The target is a DUF3494 domain-containing protein from Candidatus Brocadiales. Its binding site is built mostly from β-strands and the loops joining them, and offers both exposed backbone for hydrogen bonding and a face rich in nonpolar side chains.

Target sequence: MGIIPDLQKIGNAPLGIYKWGTGVVISSNVTLHGGVNDVFIFQIAKGITQATGAAIILSGGAQAKNIFWQVSEGVSIGTGAHFEGIILGKTGIAMGANASINGRLLAQTAVTLITNTVVAP

The starting design is an 87-residue minibinder: DDDDDDDDEDDAELFADLDKALAGDPDALSGVTSENSTIDPPDVGVIKNGKLWDSDKHLKKALKRIAKAQGDKELVARIRKIFKAAS

Predicted starting complex, target first:
Amino acid sequence: MGIIPDLQKIGNAPLGIYKWGTGVVISSNVTLHGGVNDVFIFQIAKGITQATGAAIILSGGAQAKNIFWQVSEGVSIGTGAHFEGIILGKTGIAMGANASINGRLLAQTAVTLITNTVVAP
Amino acid sequence: DDDDDDDDEDDAELFADLDKALAGDPDALSGVTSENSTIDPPDVGVIKNGKLWDSDKHLKKALKRIAKAQGDKELVARIRKIFKAAS
């Protein structure tokens, strides 16, 4: 289990697919850095847990419309947290109170929202 | 085009529920619980077909359909290129 580190795209290196064999915990702010056309496809073998108030911050030209999260277990976005990207969840997606997302929530079992702002990317 | 010679009728049936969610069809909101929230129906959906991201081939097709619903042909092309390079 790890914290998503800061990511930089180097123009001649990445394939755009990033895999975790475990779950992902976002315990504090994480920056995704890229150019305007960079595509991020995160394949996470288990779930995502985002802590209260933790934010995903986009820098450079990175755009939420180009960020995809395939998550094989549940996604929990904590109270007041902010997420970026389009979530493809194999189970459920739950957002805590006052959490927000610039993106989409597509789940196979359930989506649960309480006092949340969901803005299309 | 590369390996995209599959029958589109089969893809249409496989991705019908995803396409409904992307179009904002109320059927995709069955399983969404929402209180005091600001959402547009195309942004949230429950798609019960377990095969949609059970392989890289199906994931690629799902992502391309999402990008197409956003009207972004360049993103569709980039997704296809990424999965081709990864194969």

All structures and binding effects described here are predicted by computation, and none has been measured.

In the starting model, two binder strands and their flanking loops, from G31 to I47, pair with the target's backbone between L105 and V118. Helices further along the binder lay W53, L59, L63, I66, L75, I79, I82 and F83 across a surface that includes target I41, F68 and L88. Each trial mutates the current lead, meaning the best design so far, which at first is the starting design. Mutations always refer to the binder.

Trial 1 makes L22->I, and computed binding is essentially unchanged. The leucine, in the first helix, only grazes target R104, and isoleucine grazes R104 and L106. Two hydrogen bonds and some packing shift out of the interface elsewhere, with no evident cost.

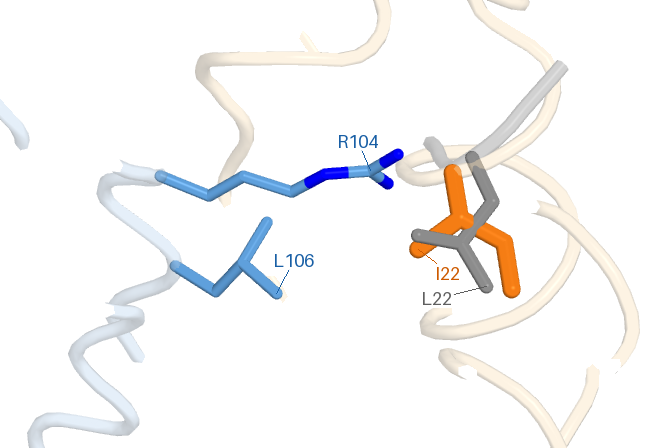
L22->I beside target R104 and L106, with the old side chain in gray, the new one in orange and target residues in blue. Each close-up shows one of several predicted models, with close polar atoms joined by dashes; the text goes by what most predictions agree on, which may be fewer bonds.

Trial 2 combines P42->L, L75->R and I79->Q, and the variant underperforms in silico. Loop position 42 keeps its backbone hydrogen bond to target R104. In the fourth helix, however, L75 rests against target V39 and F68, and I79 against F68, while neither replacement holds a lasting contact. Polar side chains probably suit this nonpolar patch poorly, although the three mutations are not tested separately.

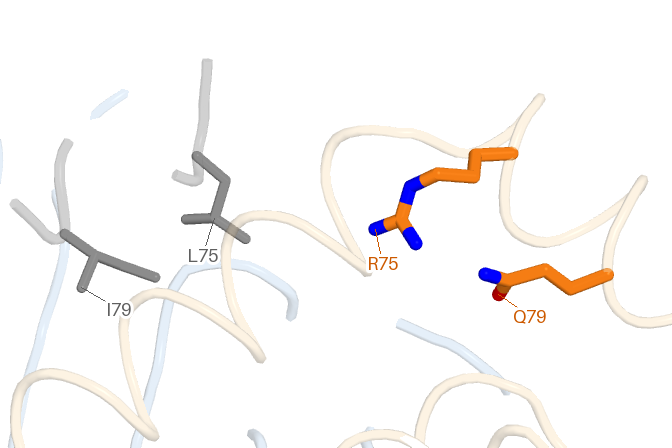
L75->R and I79->Q, with the old binder laid onto the new pose and no target residue near enough to draw.

In trial 3, L63->D sends computed binding sharply down. The leucine reaches from the third helix to target I41, F68 and L88. With aspartate the model finds no reliable binding arrangement, so new contacts cannot be read. A likely cause is the cost of stripping water from a charged group to bury it among hydrocarbon side chains.

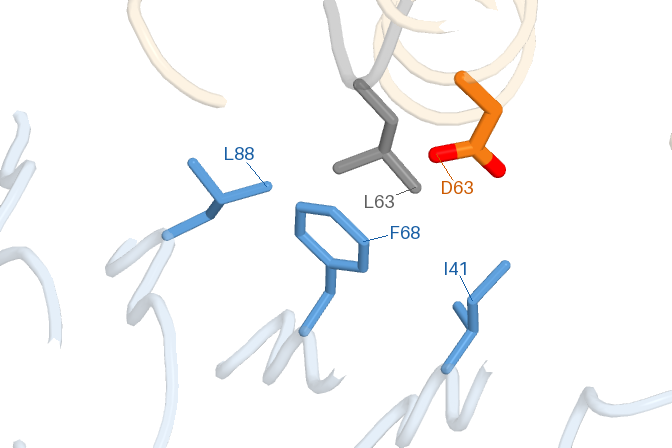
L63->D laid onto the earlier design's pose, with target I41, F68 and L88.

Trial 4, T33->V, is computed to be neutral. This first-strand position forms backbone hydrogen bonds with target V111 and L113 both before and after. Valine has nearly the shape of threonine without the hydroxyl, which therefore seems dispensable.

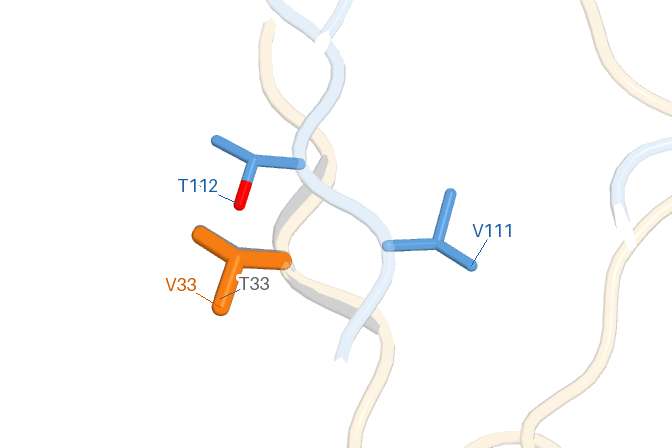
T33->V with target V111 and T112.

Trial 5 introduces Q70->N in the third helix and ties with the current lead in silico. Glutamine lies loosely near target K65, I86, R104 and P121, whereas asparagine hydrogen bonds to R104. Meanwhile binder L75 loses its packing against target V39. A new hydrogen bond need not bring a net gain.

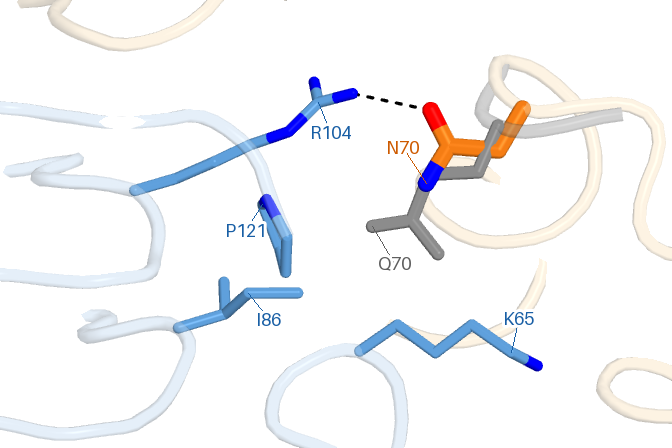
Q70->N among target K65, I86, R104 and P121.

With T38->K in trial 6, computed binding stays level. The loop threonine pairs its backbone with target N116 and V118, while lysine makes no persistent contact, and neighboring binder residues S37 and I39 lose packing too. The contacts do not explain why these losses are tolerated.

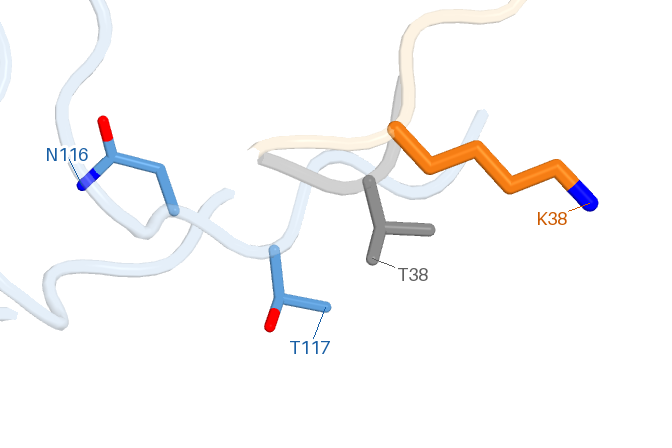
T38->K near target N116 and T117.

Trial 7 tests T33->A, which makes no appreciable difference in silico. The backbone bonds to target V111 and L113 survive, though some contacts elsewhere shift. Even the β-branching that usually favors a strand appears unnecessary here.

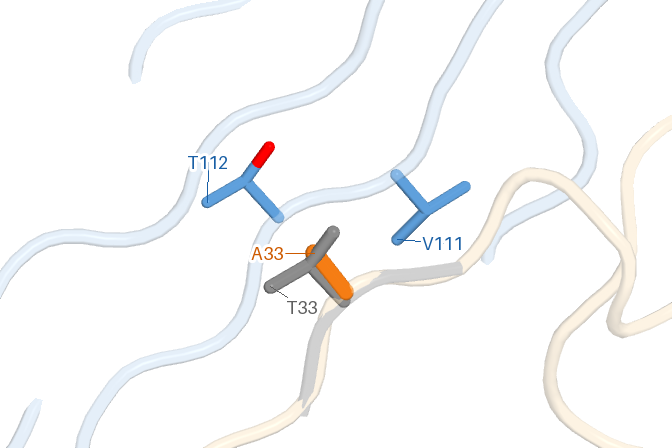
T33->A with target V111 and T112.

Trial 8 brings together S37->L, G45->N and K48->R, a set computed to be neutral. In its loop, L37 gives up serine's hydrogen bonds to the backbone of target T115 and N116 but lies against L113 and N116. In the second strand, N45 keeps the pairing with target L105 and A107 and adds contact with L106. R48, like the lysine before it, only brushes the target. Gains and losses may cancel.

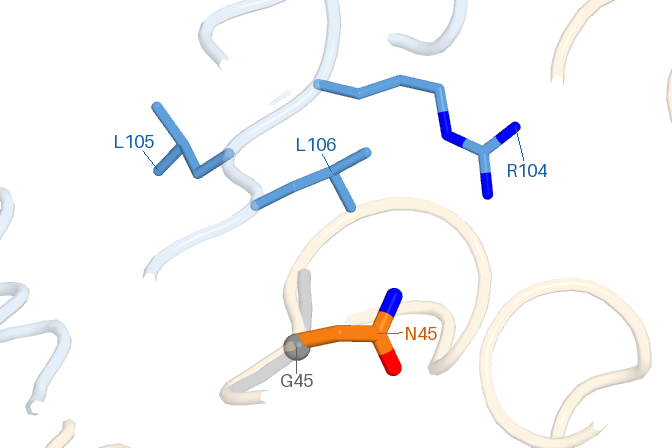
G45->N alongside target R104, L105 and L106.

Trial 9 applies T33->K, E35->I and D56->E, and computed binding holds steady. Both strand positions retain their backbone bonds, to target V111, L113 and T115, despite the changes in charge. In the third helix, the longer acid at position 56 exchanges a hydrogen bond to target Q43 for a salt bridge with target K19, plausibly an even trade.

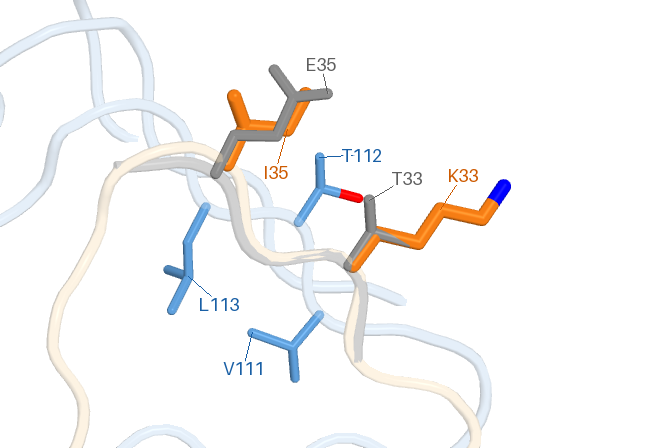
T33->K and E35->I with target V111, T112 and L113.

In trial 10, K48->Y performs on a par with the current lead in silico. Either loop side chain merely skims target Q108, so the aromatic ring apparently finds little surface to cover. Elsewhere, some packing changes and two hydrogen bonds disappear.

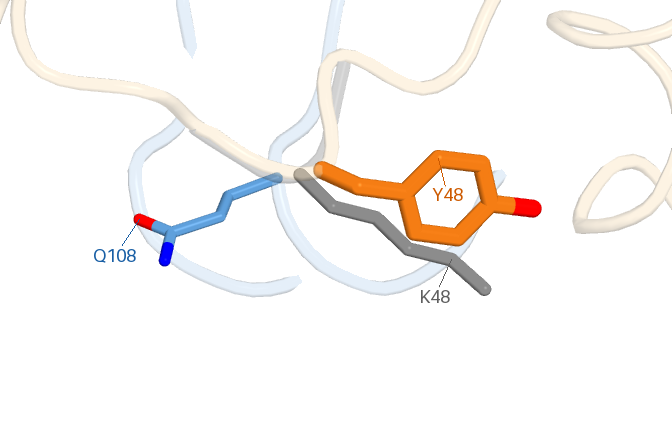
K48->Y next to target Q108.

Trial 11 combines E35->K, T38->K and V46->L, and computed binding goes up. K35 preserves the backbone pairing with target L113 and T115, while K38 again loses its hold on the target. In the second strand, valine contacts target T109 and A110, and the longer leucine reaches Q108 as well. Binder K48 also gains a backbone hydrogen bond to target Q108, and binder W53 meets target K90. A closer fit around position 46 is a reasonable inference, since T38->K alone is neutral, but no variant separates V46->L from E35->K. All three mutations are carried forward in the current lead.

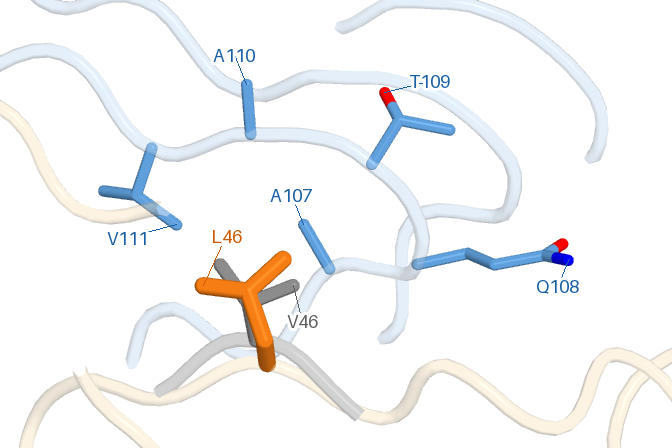
V46->L against target A107, Q108, T109, A110 and V111.

Trial 12 places T33->K on this background, with no real change in computed binding. Lysine loses threonine's packing against target T112 but keeps the backbone bonds to V111 and L113, which seem to be this position's main contribution.

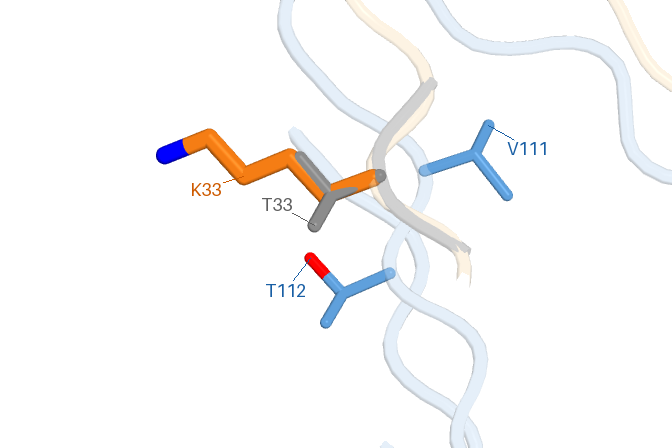
T33->K with target V111 and T112.

Trial 13, G50->P in the second helix, is computed to be neither favorable nor unfavorable. Glycine sits at the fringe of target K90 and Q108, and proline at the fringe of Q108 alone. The backbone hydrogen bond to target Q108 passes from binder K48 to N49, suggesting that the region adjusts to the more rigid residue.

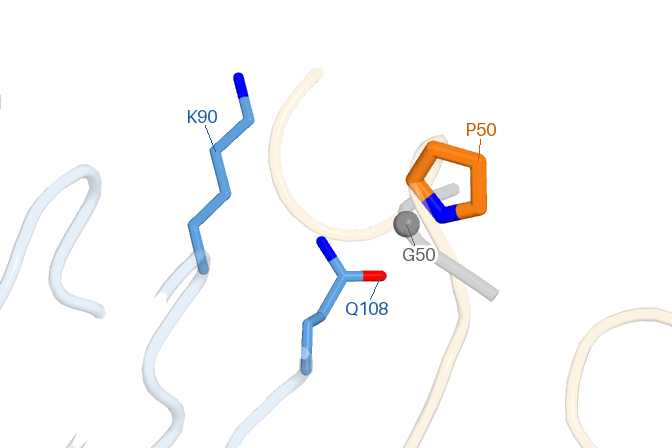
G50->P near target K90 and Q108.

In trial 14, L46->Y is computed to be unfavorable. Tyrosine still contacts target Q108 and T109 but no longer A110. Hydrogen bonds from binder K48 to target Q108 and from binder W53 to target L88 also vanish. With valine and leucine both accommodated here, the ring may simply be too bulky to sit well against this stretch of the target.

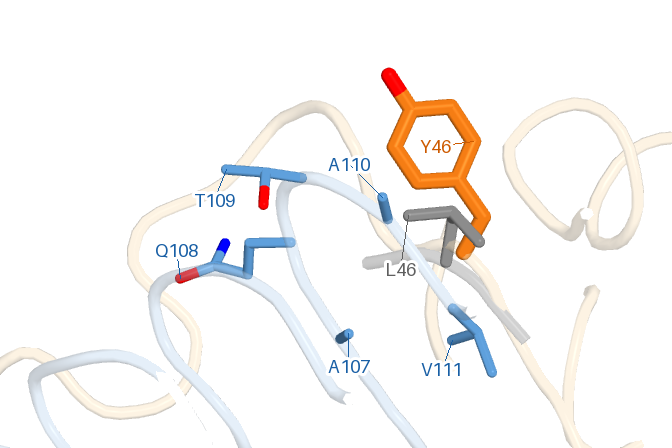
L46->Y against target A107, Q108, T109, A110 and V111.

Trial 15 makes R78->Q and leaves computed binding about where it is. In the fourth helix, arginine lies against target N37 and V39, and glutamine retains only V39. Binder E74 and L75 pick up contacts with target N37 and N66, respectively, which may compensate. The positive charge does not appear essential.

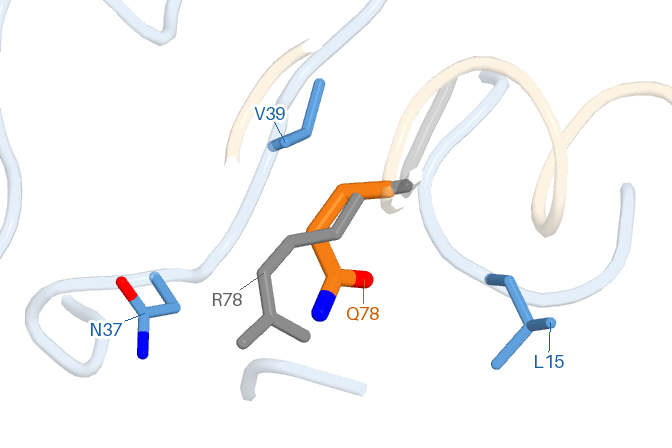
R78->Q with target L15, N37 and V39.

Trial 16 joins G31->R, T33->A and L63->I, and computed binding goes down. The loop glycine forms a backbone hydrogen bond with target V111 that arginine does not, and binder L46 loses contact with target Q108 and T109. A33 keeps its strand pairing, and I63 still meets target I41 and F68. Since T33->A is neutral on the starting design, suspicion falls on the bulk added at position 31, but a β-branched isoleucine in the helix could also contribute.

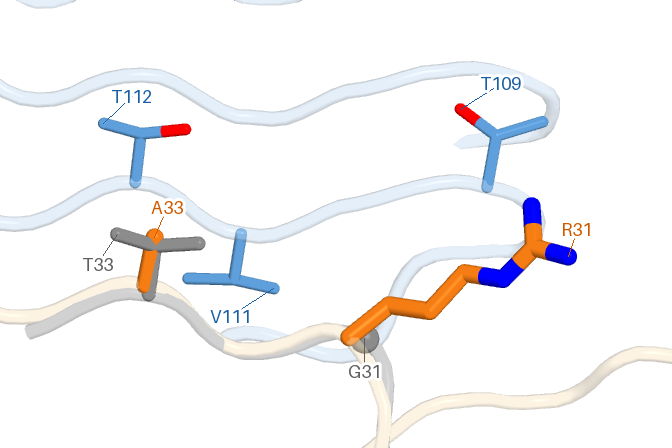
T33->A and G31->R with target T109, V111 and T112.

Trial 17 tests D43->A, which outperforms the current lead in silico. This loop residue, just before the second strand, keeps its backbone pairing with target L105 and its contact with A120, and now also nestles against R104. Elsewhere, binder L22 packs against target R104, while binder S37 and K38 regain contacts with target N116. One might expect an acid to be useful near an arginine, but the aspartate forms no salt bridge with it in the model. A small, uncharged side chain probably lets the loop settle closer at a lower cost in desolvation. The mutation joins the current lead.

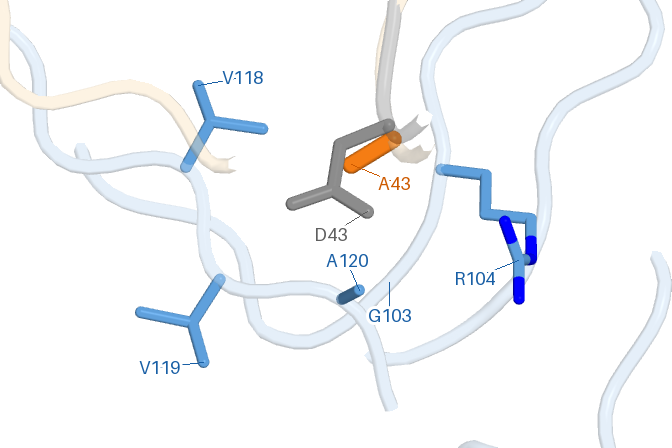
D43->A among target G103, R104, V118, V119 and A120.

With E74->A in trial 18, computed binding is much the same. The glutamate in the fourth helix has only a glancing contact with target N37, and alanine has no stable one. The position looks peripheral, even though binder A43 and L75 each lose some packing.

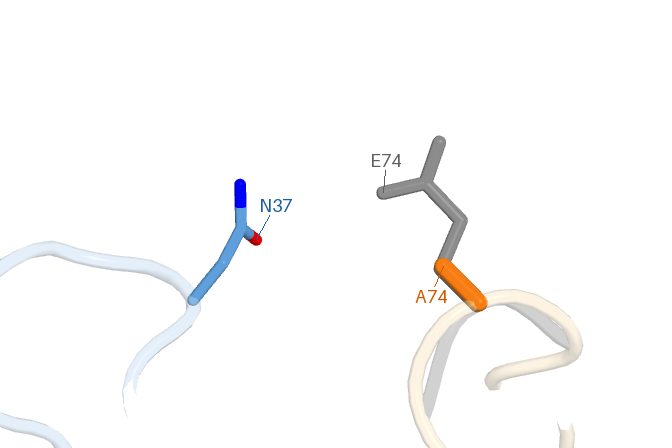
E74->A near target N37.

Trial 19 makes S34->V in the first strand and is computed to be neutral. Both side chains scarcely reach target L113, so the extra nonpolar surface seems to go unused. A few contacts lapse, including the backbone bond from binder G31 to target V111, which suggests that losing this bond does not by itself explain trial 16.

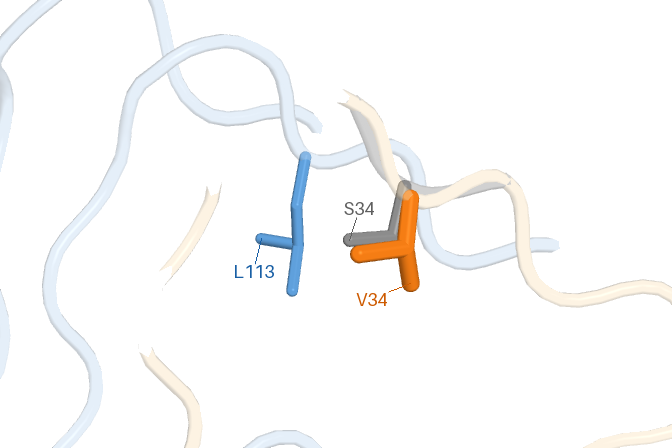
S34->V beside target L113.

The best design overall is the one from trial 17, carrying E35->K, T38->K, D43->A and V46->L. It outperforms the starting design in silico by a wide margin, and its interface is predicted with confidence.

Final sequence: DDDDDDDDEDDAELFADLDKALAGDPDALSGVTSKNSKIDPPAVGLIKNGKLWDSDKHLKKALKRIAKAQGDKELVARIRKIFKAAS

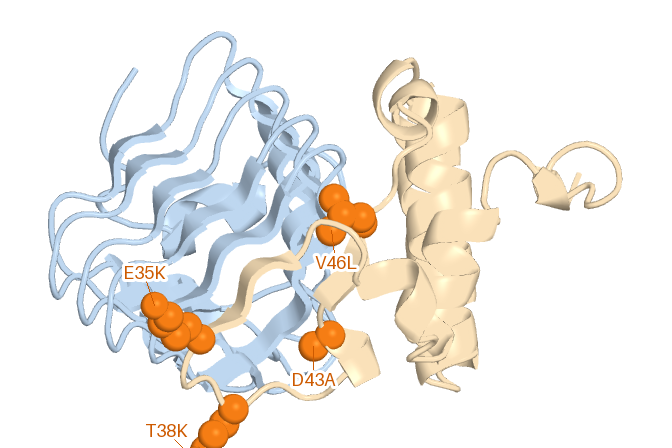
The final complex, with the target in pale blue, the binder in pale orange and the side chains that differ from the start as orange spheres.

The predictions favor a binder that pairs with this target's exposed backbone while covering its nonpolar face. Binder positions 33, 35, 38 and 40 pair along target V111 to V118, and positions 43, 45 and 47 pair with target L105 and A107. These bonds come from the main chain, and positions 33 and 35 accept quite varied side chains. The models are more selective at position 43, where small, neutral alanine is preferred to aspartate, and at 46, where aliphatic leucine is preferred to tyrosine.

On the helices, the predictions favor hydrophobic side chains at binder position 63 and probably at 75 and 79, around target V39, I41 and F68. Binder W53, L59, I66, I82 and F83 extend that packing, though no trial varies them, and binder D56 and D72 supply acids for target K19 and K65. The clearest thing to avoid is a buried charge such as aspartate at 63. Polar residues at 75 and 79 and a large residue at 31 are also suspect, on the weaker evidence of combined mutations, while the changes tried at fringe positions such as 34, 50 and 74 offer no computed gain.